Mutations in a minibinder against type III pantothenate kinase

The target is type III pantothenate kinase from Reichenbachiella.

Target sequence: MSNKSDNFVIDMGNSSIKVGQFQGSQLIKDWVFQSLQEVVSLVNQSAAKRIIICSVASEAQDLASQLTANGIIILDASTPIPFENHYKTKNTLGVDRIAALAGAECINSGKNNLVIDMGSCITYDFLDKNHKYQGGSISPGIDLRFKAMNDYTKRLPLITKYNKVELVGKTTKDAMVSGVINGISAEVDGIISRYLVKWPDLEVIMCGRAANSFESNLKATIFASPKLVLIGLNRILEYNEQS

Starting binder: DDDDDDDEEFQELLEKEEKKGEEEEKKLKKIYGDDPDDHARMKRYFKKFARAMARARRRARRAAR

Predicted starting complex, target first:
Amino acid sequence: MSNKSDNFVIDMGNSSIKVGQFQGSQLIKDWVFQSLQEVVSLVNQSAAKRIIICSVASEAQDLASQLTANGIIILDASTPIPFENHYKTKNTLGVDRIAALAGAECINSGKNNLVIDMGSCITYDFLDKNHKYQGGSISPGIDLRFKAMNDYTKRLPLITKYNKVELVGKTTKDAMVSGVINGISAEVDGIISRYLVKWPDLEVIMCGRAANSFESNLKATIFASPKLVLIGLNRILEYNEQS
Amino acid sequence: DDDDDDDEEFQELLEKEEKKGEEEEKKLKKIYGDDPDDHARMKRYFKKFARAMARARRRARRAAR
């Protein structure tokens, strides 16, 4: 039906801006942009009904000021969400973690969900089957681990790219890559295993730019959901509709 | 894994889990739209998950005897 306005969701990351167009709960199309102006052009040319912006940076207000829509939400700690947030320090909880949890609630409601975001940090967030978020864990992602070794030793080089991952690295570079990548895999599997002891019915959802790199190498059964944050943002928009 | 395929109890449990997965996959397709890559990921996930759950349910049955 051509007269129905669609919702737009905007995920402003450190290196790119992802946009999703939703008709009701269904993702119609998504984009990856490098600039605010690309997003403004797309959204203002559409008949956007409502917009939600998730930003780990300060540009959300600037973007919102340039958009035309019936309503704009900038996601923050006070935004109504479709789960109970039991995190003690709510103002420090990253909005990207909130969005991913809302995505897990949307695609896997009523289940014990461990949400793993393979981003700059690795975040582990537990949303239980009673819709309660109790918290989780944070560890360094791939680039942070390489950066730390470079910054805090005299001789280790900064690794920014690599082609192969050996178990036994025969060069300093190969040993660093082995330790970081195999170490993350072991960490992720180990944490999942600890959760499974306590919640045998656990489902694991993985997102973030490194998710595909680890999905096939892990022992655990993992649902890779690269659009999880976009789906979560739309779920929050829907939850905030006047009913 | 190969030993599980010869086990009649496992096959019964697997069939039940596969049916549950088919219903969940149908719900997810309504959310993710028509992207073939999303559909392929869902199919792989539900296949693996059904087998994992069938193993877990068989273990639980045998531990309770």

All structures and binding changes here are computed predictions, not laboratory measurements.

1. Engineered into the starting binder, the D37->E and F49->Y mutations are predicted to tighten binding. Position 49, in helix 3, still lies against target E203 and T221, and the new hydroxyl adds a hydrogen bond to E203. That bond is the likely benefit, since position 37 makes no lasting contact in either form. This design becomes the parent, the best so far.

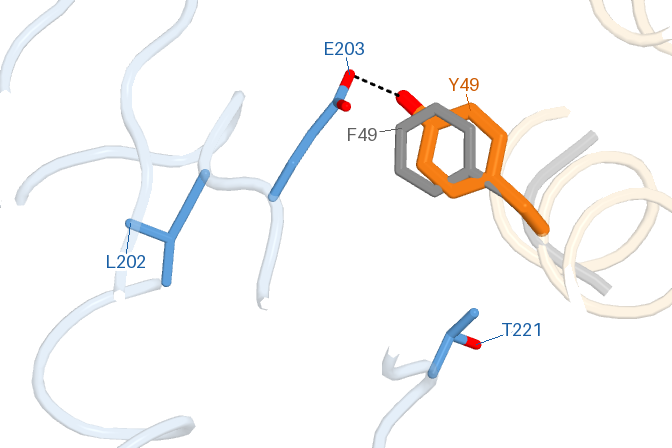
F49->Y near target E203 and T221, with the old side chain gray, the new one orange and target residues blue. Here and below, any dashes link polar atoms that lie close in one sampled model; some don't hold up in repeat predictions, and the text doesn't count them.

2. Following L28->V and G33->E, predicted affinity falls far below the parent's. In the parent, L28 of helix 2 rests against target I107 and F223, while loop residue G33 grazes target Q26 and L27. The variant cannot be placed reliably. Valine may be too short, or the loop may need glycine's flexibility.

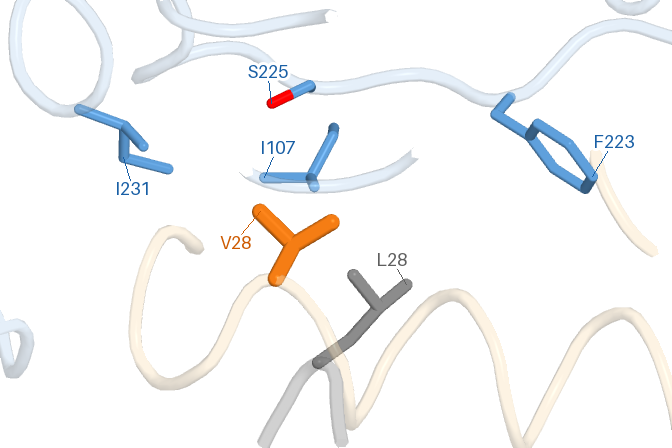
L28->V near target I107 and F223.

3. If I31->M and A40->E are made, binding is likely to be much poorer. Position 31, in helix 2, keeps its backbone hydrogen bond to target L27 and its contact with I107, but trades target I231 for C106. Position 40 stays clear of the target, so the suspicion is that flexible methionine fills this nonpolar site less well than branched isoleucine.

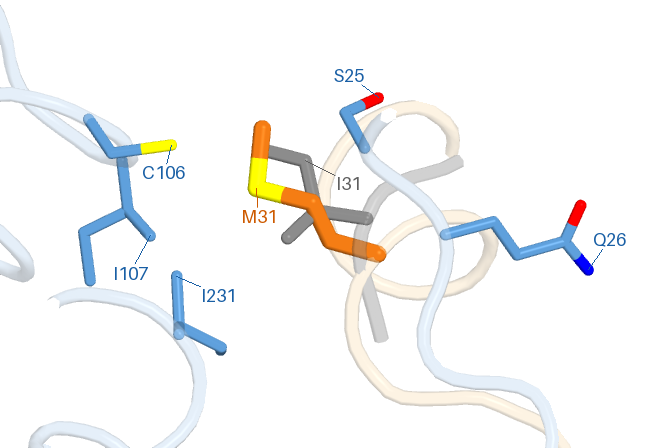
I31->M near target C106, I107 and I231.

4. For binding, I31->K with Y45->F is predicted to be highly detrimental. No dependable complex emerges. Lysine would bring a charge between target I107 and I231, while phenylalanine removes the hydroxyl from a helix 3 ring that covers target T221, I222 and F223. The charge seems the costlier change, but neither is tested alone.

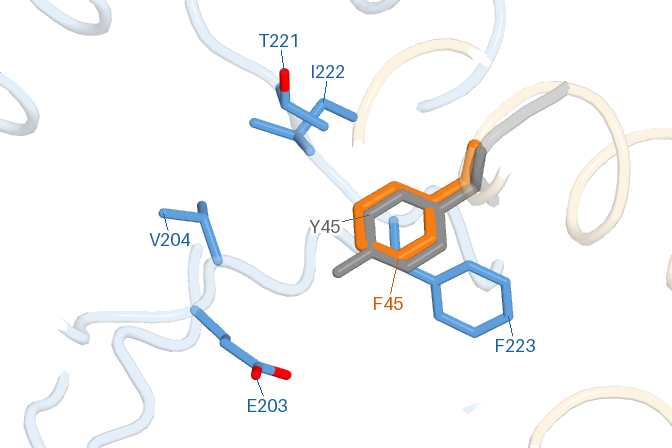
Y45->F near target T221, I222 and F223, with the variant laid onto the parent's pose.

5. Introduced into the parent, Y32->M and D38->E are expected to loosen binding greatly. Y32, in helix 2, touches target F223 and I231 and hydrogen-bonds to S225; methionine retains only I231. In helix 3, the longer acid at 38 loses its salt bridge to target K227, suggesting that reach matters as well as charge. Binder R44 also parts from target E215.

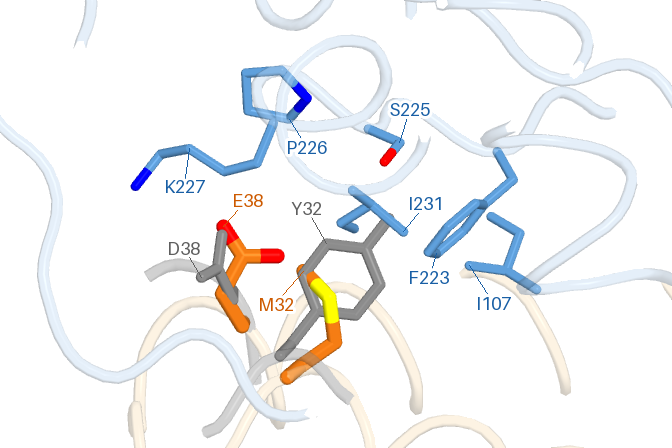
Y32->M and D38->E near target F223, S225, K227 and I231.

6. Following R41->K and Y49->L, modelled affinity decreases sharply. Lysine gives up the contacts that R41, in helix 3, makes with target A224 and P226, and leucine cannot hydrogen-bond to target E203. The binder shifts, pulling its I31 from target I107 and its Y32 from target F223 and S225. New contacts between binder M53 and target I192 and V204 apparently do not compensate.

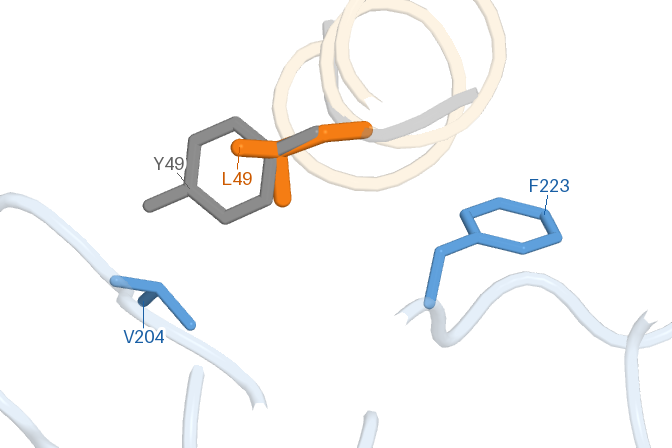
Y49->L near target V204 and F223, with the parent laid onto the new pose.

7. If L28->A and Y32->H are made, binding is likely to be far poorer. The model finds no trustworthy placement. Both parent residues lean on target F223, with L28 also meeting I107 and Y32 meeting I231. Shrinking both plausibly strips too much cover from this hydrophobic patch.

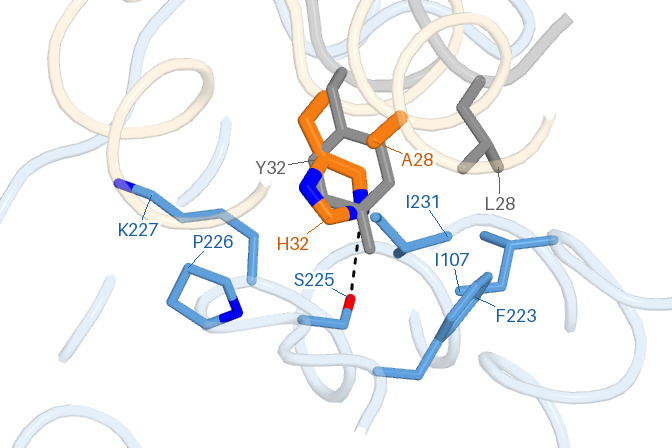
L28->A and Y32->H near target I107, F223 and I231.

8. For binding, K27->R with Y49->K is predicted to be beneficial. In helix 2, K27 has no persistent partner, whereas arginine donates a hydrogen bond to the backbone of target I107. At 49, lysine replaces the ring contacts and hydrogen bond with a salt bridge to target E203, suggesting that a polar partner for this acid matters more than a ring. Either mutation may contribute, and this design becomes the parent.

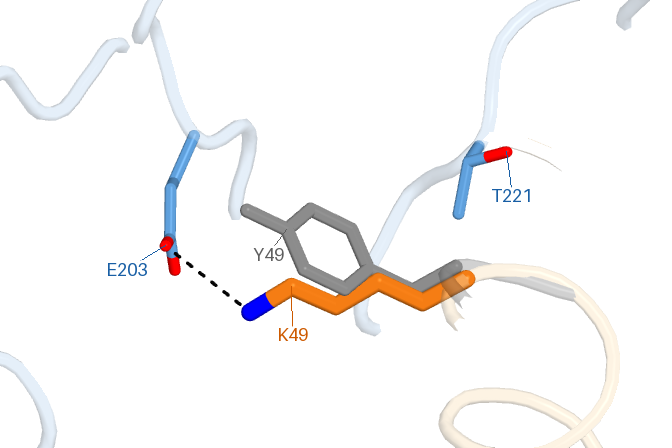
Y49->K near target E203 and T221.

9. Built into the new parent, R27->S and M42->L are predicted to loosen binding. Serine, much shorter than arginine, loses the hydrogen bond to target I107. Leucine at 42, in helix 3, meets target F223 as methionine does, but the bridge from binder R44 to target E215 disappears. The lost polar links may account for the decline.

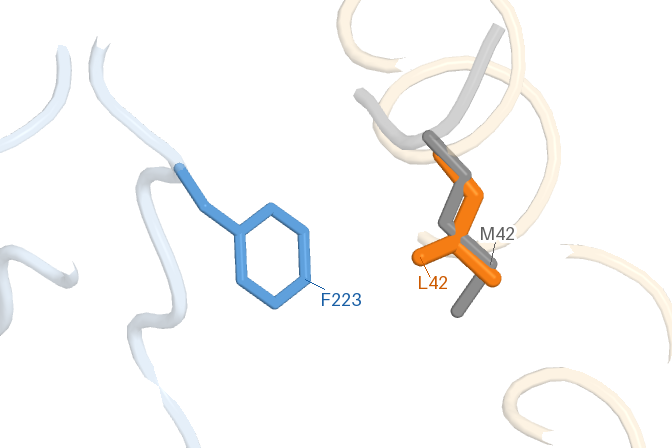
M42->L near target F223.

10. Following R27->K and Y45->K, computed affinity drops steeply. The complex is too uncertain to yield contacts. Earlier parents tolerate K27, so suspicion falls on position 45, where a slender, charged chain replaces the broad ring lying across target T221, I222 and F223.

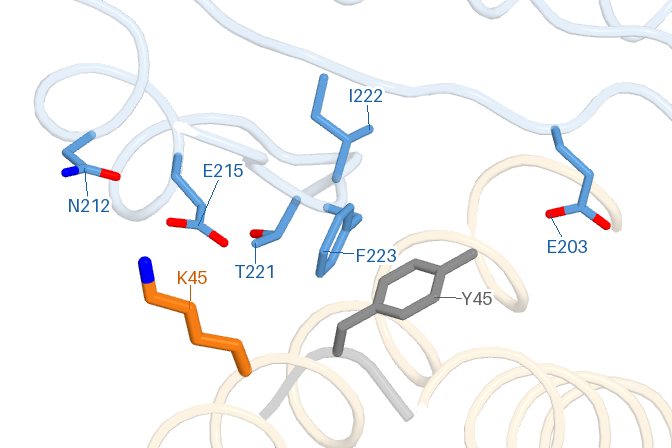
Y45->K near target T221, I222 and F223.

11. If L28->R and K48->N are made, binding is likely to be comparable to the parent's. Arginine keeps leucine's contacts with target I107 and F223, presumably through its hydrocarbon stem, and adds a hydrogen bond to target N108. Asparagine at 48, in helix 3, loses lysine's hydrogen bond to the backbone of target A220 and only skims T221. Gain and loss may cancel, and the parent is retained.

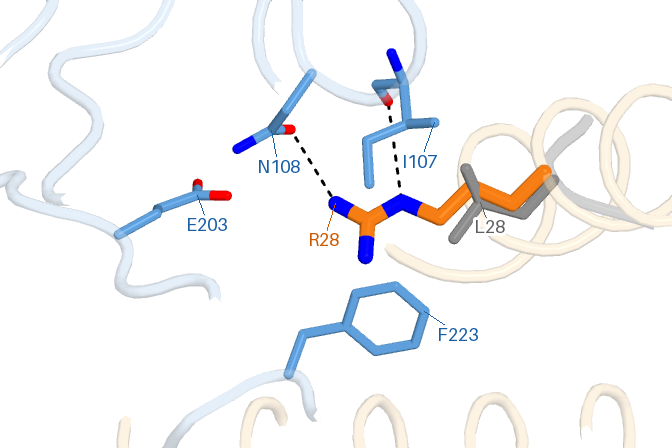
L28->R near target I107, N108 and F223.

12. For binding, M42->I with A52->L is expected to be detrimental. Position 42 still meets target F223, and position 52, further along helix 3, remains only marginally in contact with target T221. Binder I31 loses its hold on target I107, but the contacts do not show which mutation causes this, or why.

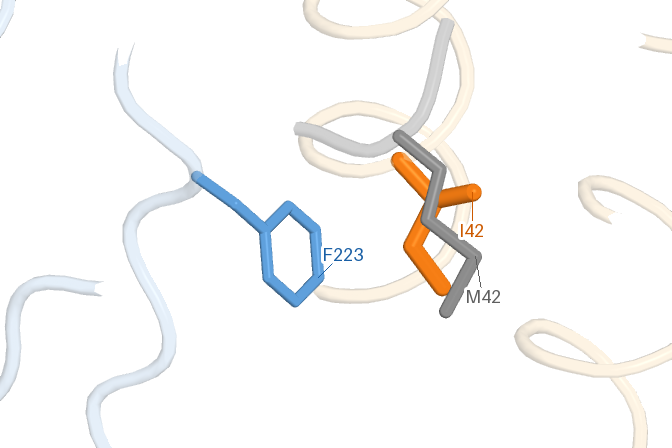
M42->I near target F223.

13. Engineered into the parent, Y32->L and D35->Q are predicted to weaken binding severely. Leucine keeps target F223 and I231 but has no hydroxyl for S225. In the loop, neutral glutamine removes a like-charge approach to target D30, yet forfeits the salt bridge to K227. The lost polar bonds appear to outweigh any relief from repulsion.

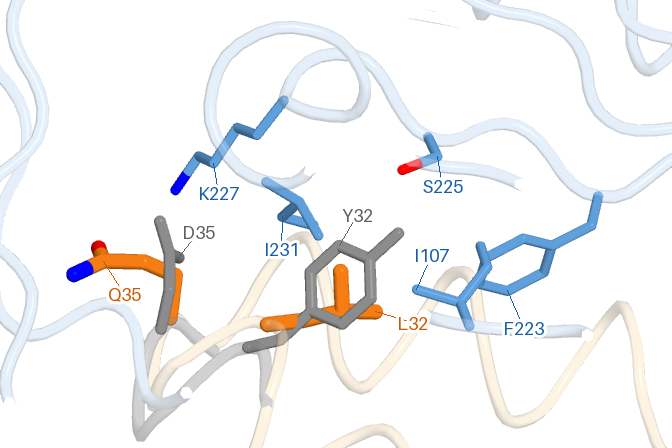
Y32->L and D35->Q near target F223, S225 and K227.

14. Following R27->F and I31->W, predicted affinity decreases greatly. No credible binding arrangement is found. Phenylalanine cannot donate arginine's hydrogen bond to the backbone of target I107, and tryptophan may be too bulky for the space between target I107 and I231.

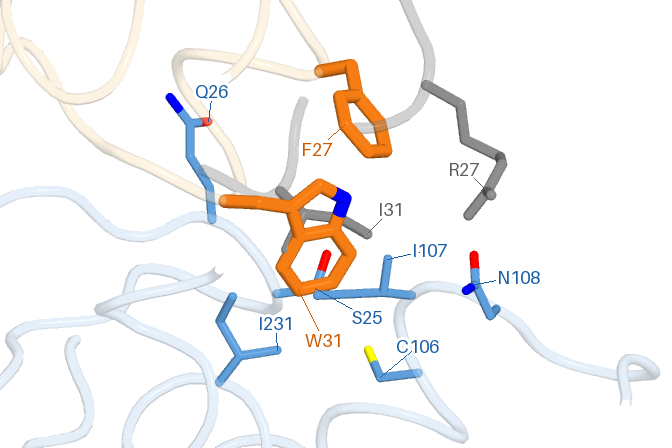
R27->F and I31->W near target I107 and I231.

15. If I31->E and Y32->H are made, binding is likely to be much poorer. Histidine preserves tyrosine's contacts, including the hydrogen bond to target S225. Glutamate, however, loses the backbone hydrogen bond to target L27 and only brushes I107 and I231. An acid in this nonpolar site is the likelier cause, though histidine may share the cost.

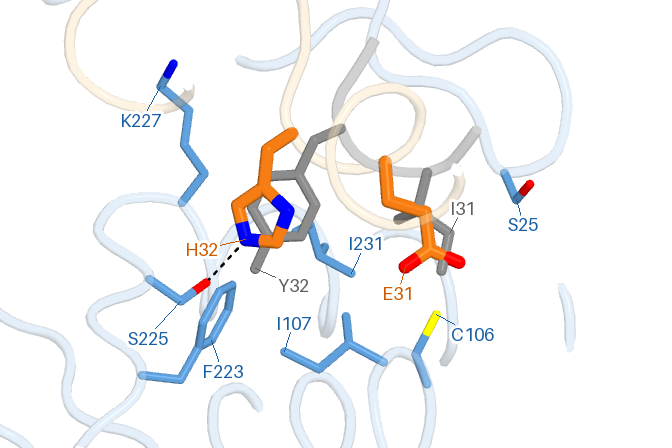
I31->E and Y32->H near target I107, S225 and I231.

16. For binding, R41->Q with M42->K is predicted to be strongly detrimental. Glutamine makes only glancing contact with target A224 and P226, and binder R44 loses its bridge to target E215. Lysine still reaches target F223, but brings a charge to a hydrophobic contact, which may be costly.

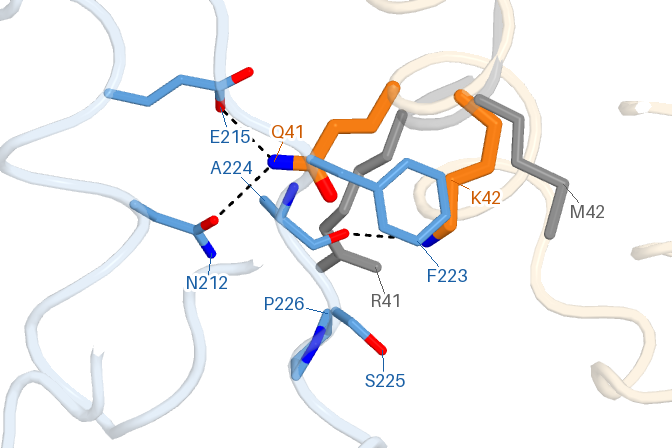
R41->Q and M42->K near target F223, A224 and P226.

17. Introduced into the parent, R41->E and K48->R are expected to preserve binding. Glutamate lies against target F223 and A224 and hydrogen-bonds to the A224 backbone, although it sits near the like-charged target E215. R48 forms a salt bridge to E215 as binder R44 loses its own, and bonds to the backbone of target I222 instead of A220. These exchanges seem to balance, and the parent stays.

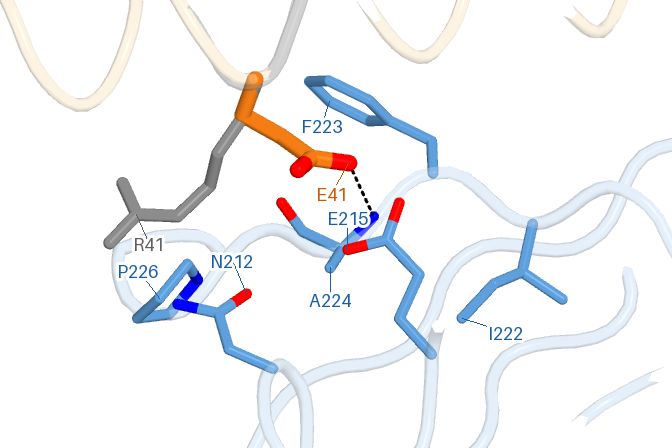
R41->E near target E215, F223 and A224.

The best design by prediction is design 8, which differs from the start by K27->R, D37->E and F49->K and has a confidently modelled interface.

Final binder: DDDDDDDEEFQELLEKEEKKGEEEEKRLKKIYGDDPEDHARMKRYFKKKARAMARARRRARRAAR

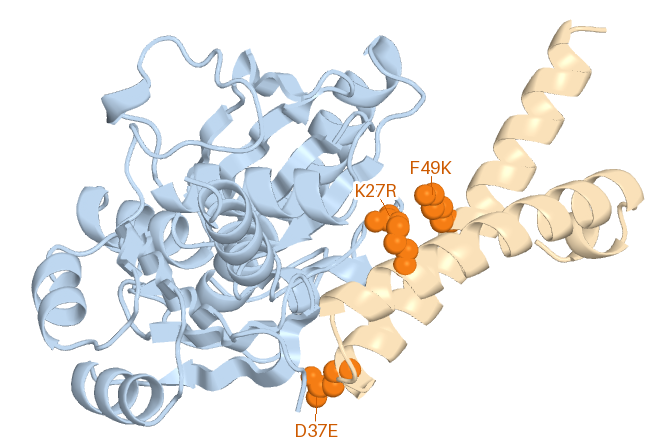
The final complex, with the target pale blue, the binder pale orange and side chains that differ from the start as orange spheres.

The predictions favor a binder that covers the hydrophobic patch formed by target I107, F223 and I231, though paired mutations make each position's role an inference. In the binder, they favor isoleucine at 31, methionine at 42, and tyrosines at 32 and 45, the first bonding to target S225 and the second covering T221 to F223. Position 28 appears to need enough length to reach the patch, which leucine or arginine supplies.

Around this core, the favored binder has arginine at 27 for the backbone of target I107, aspartates at 35 and 38 for target K227, a basic residue at 44 or 48 for target E215, and lysine or tyrosine at 49 for target E203. Position 41 does best when it holds against target A224, as arginine does, or glutamate in the company of R48. The predictions argue against small residues at 28, charge or extra bulk at 31, loss of the ring at 32 or 45, and branched or charged replacements at 42.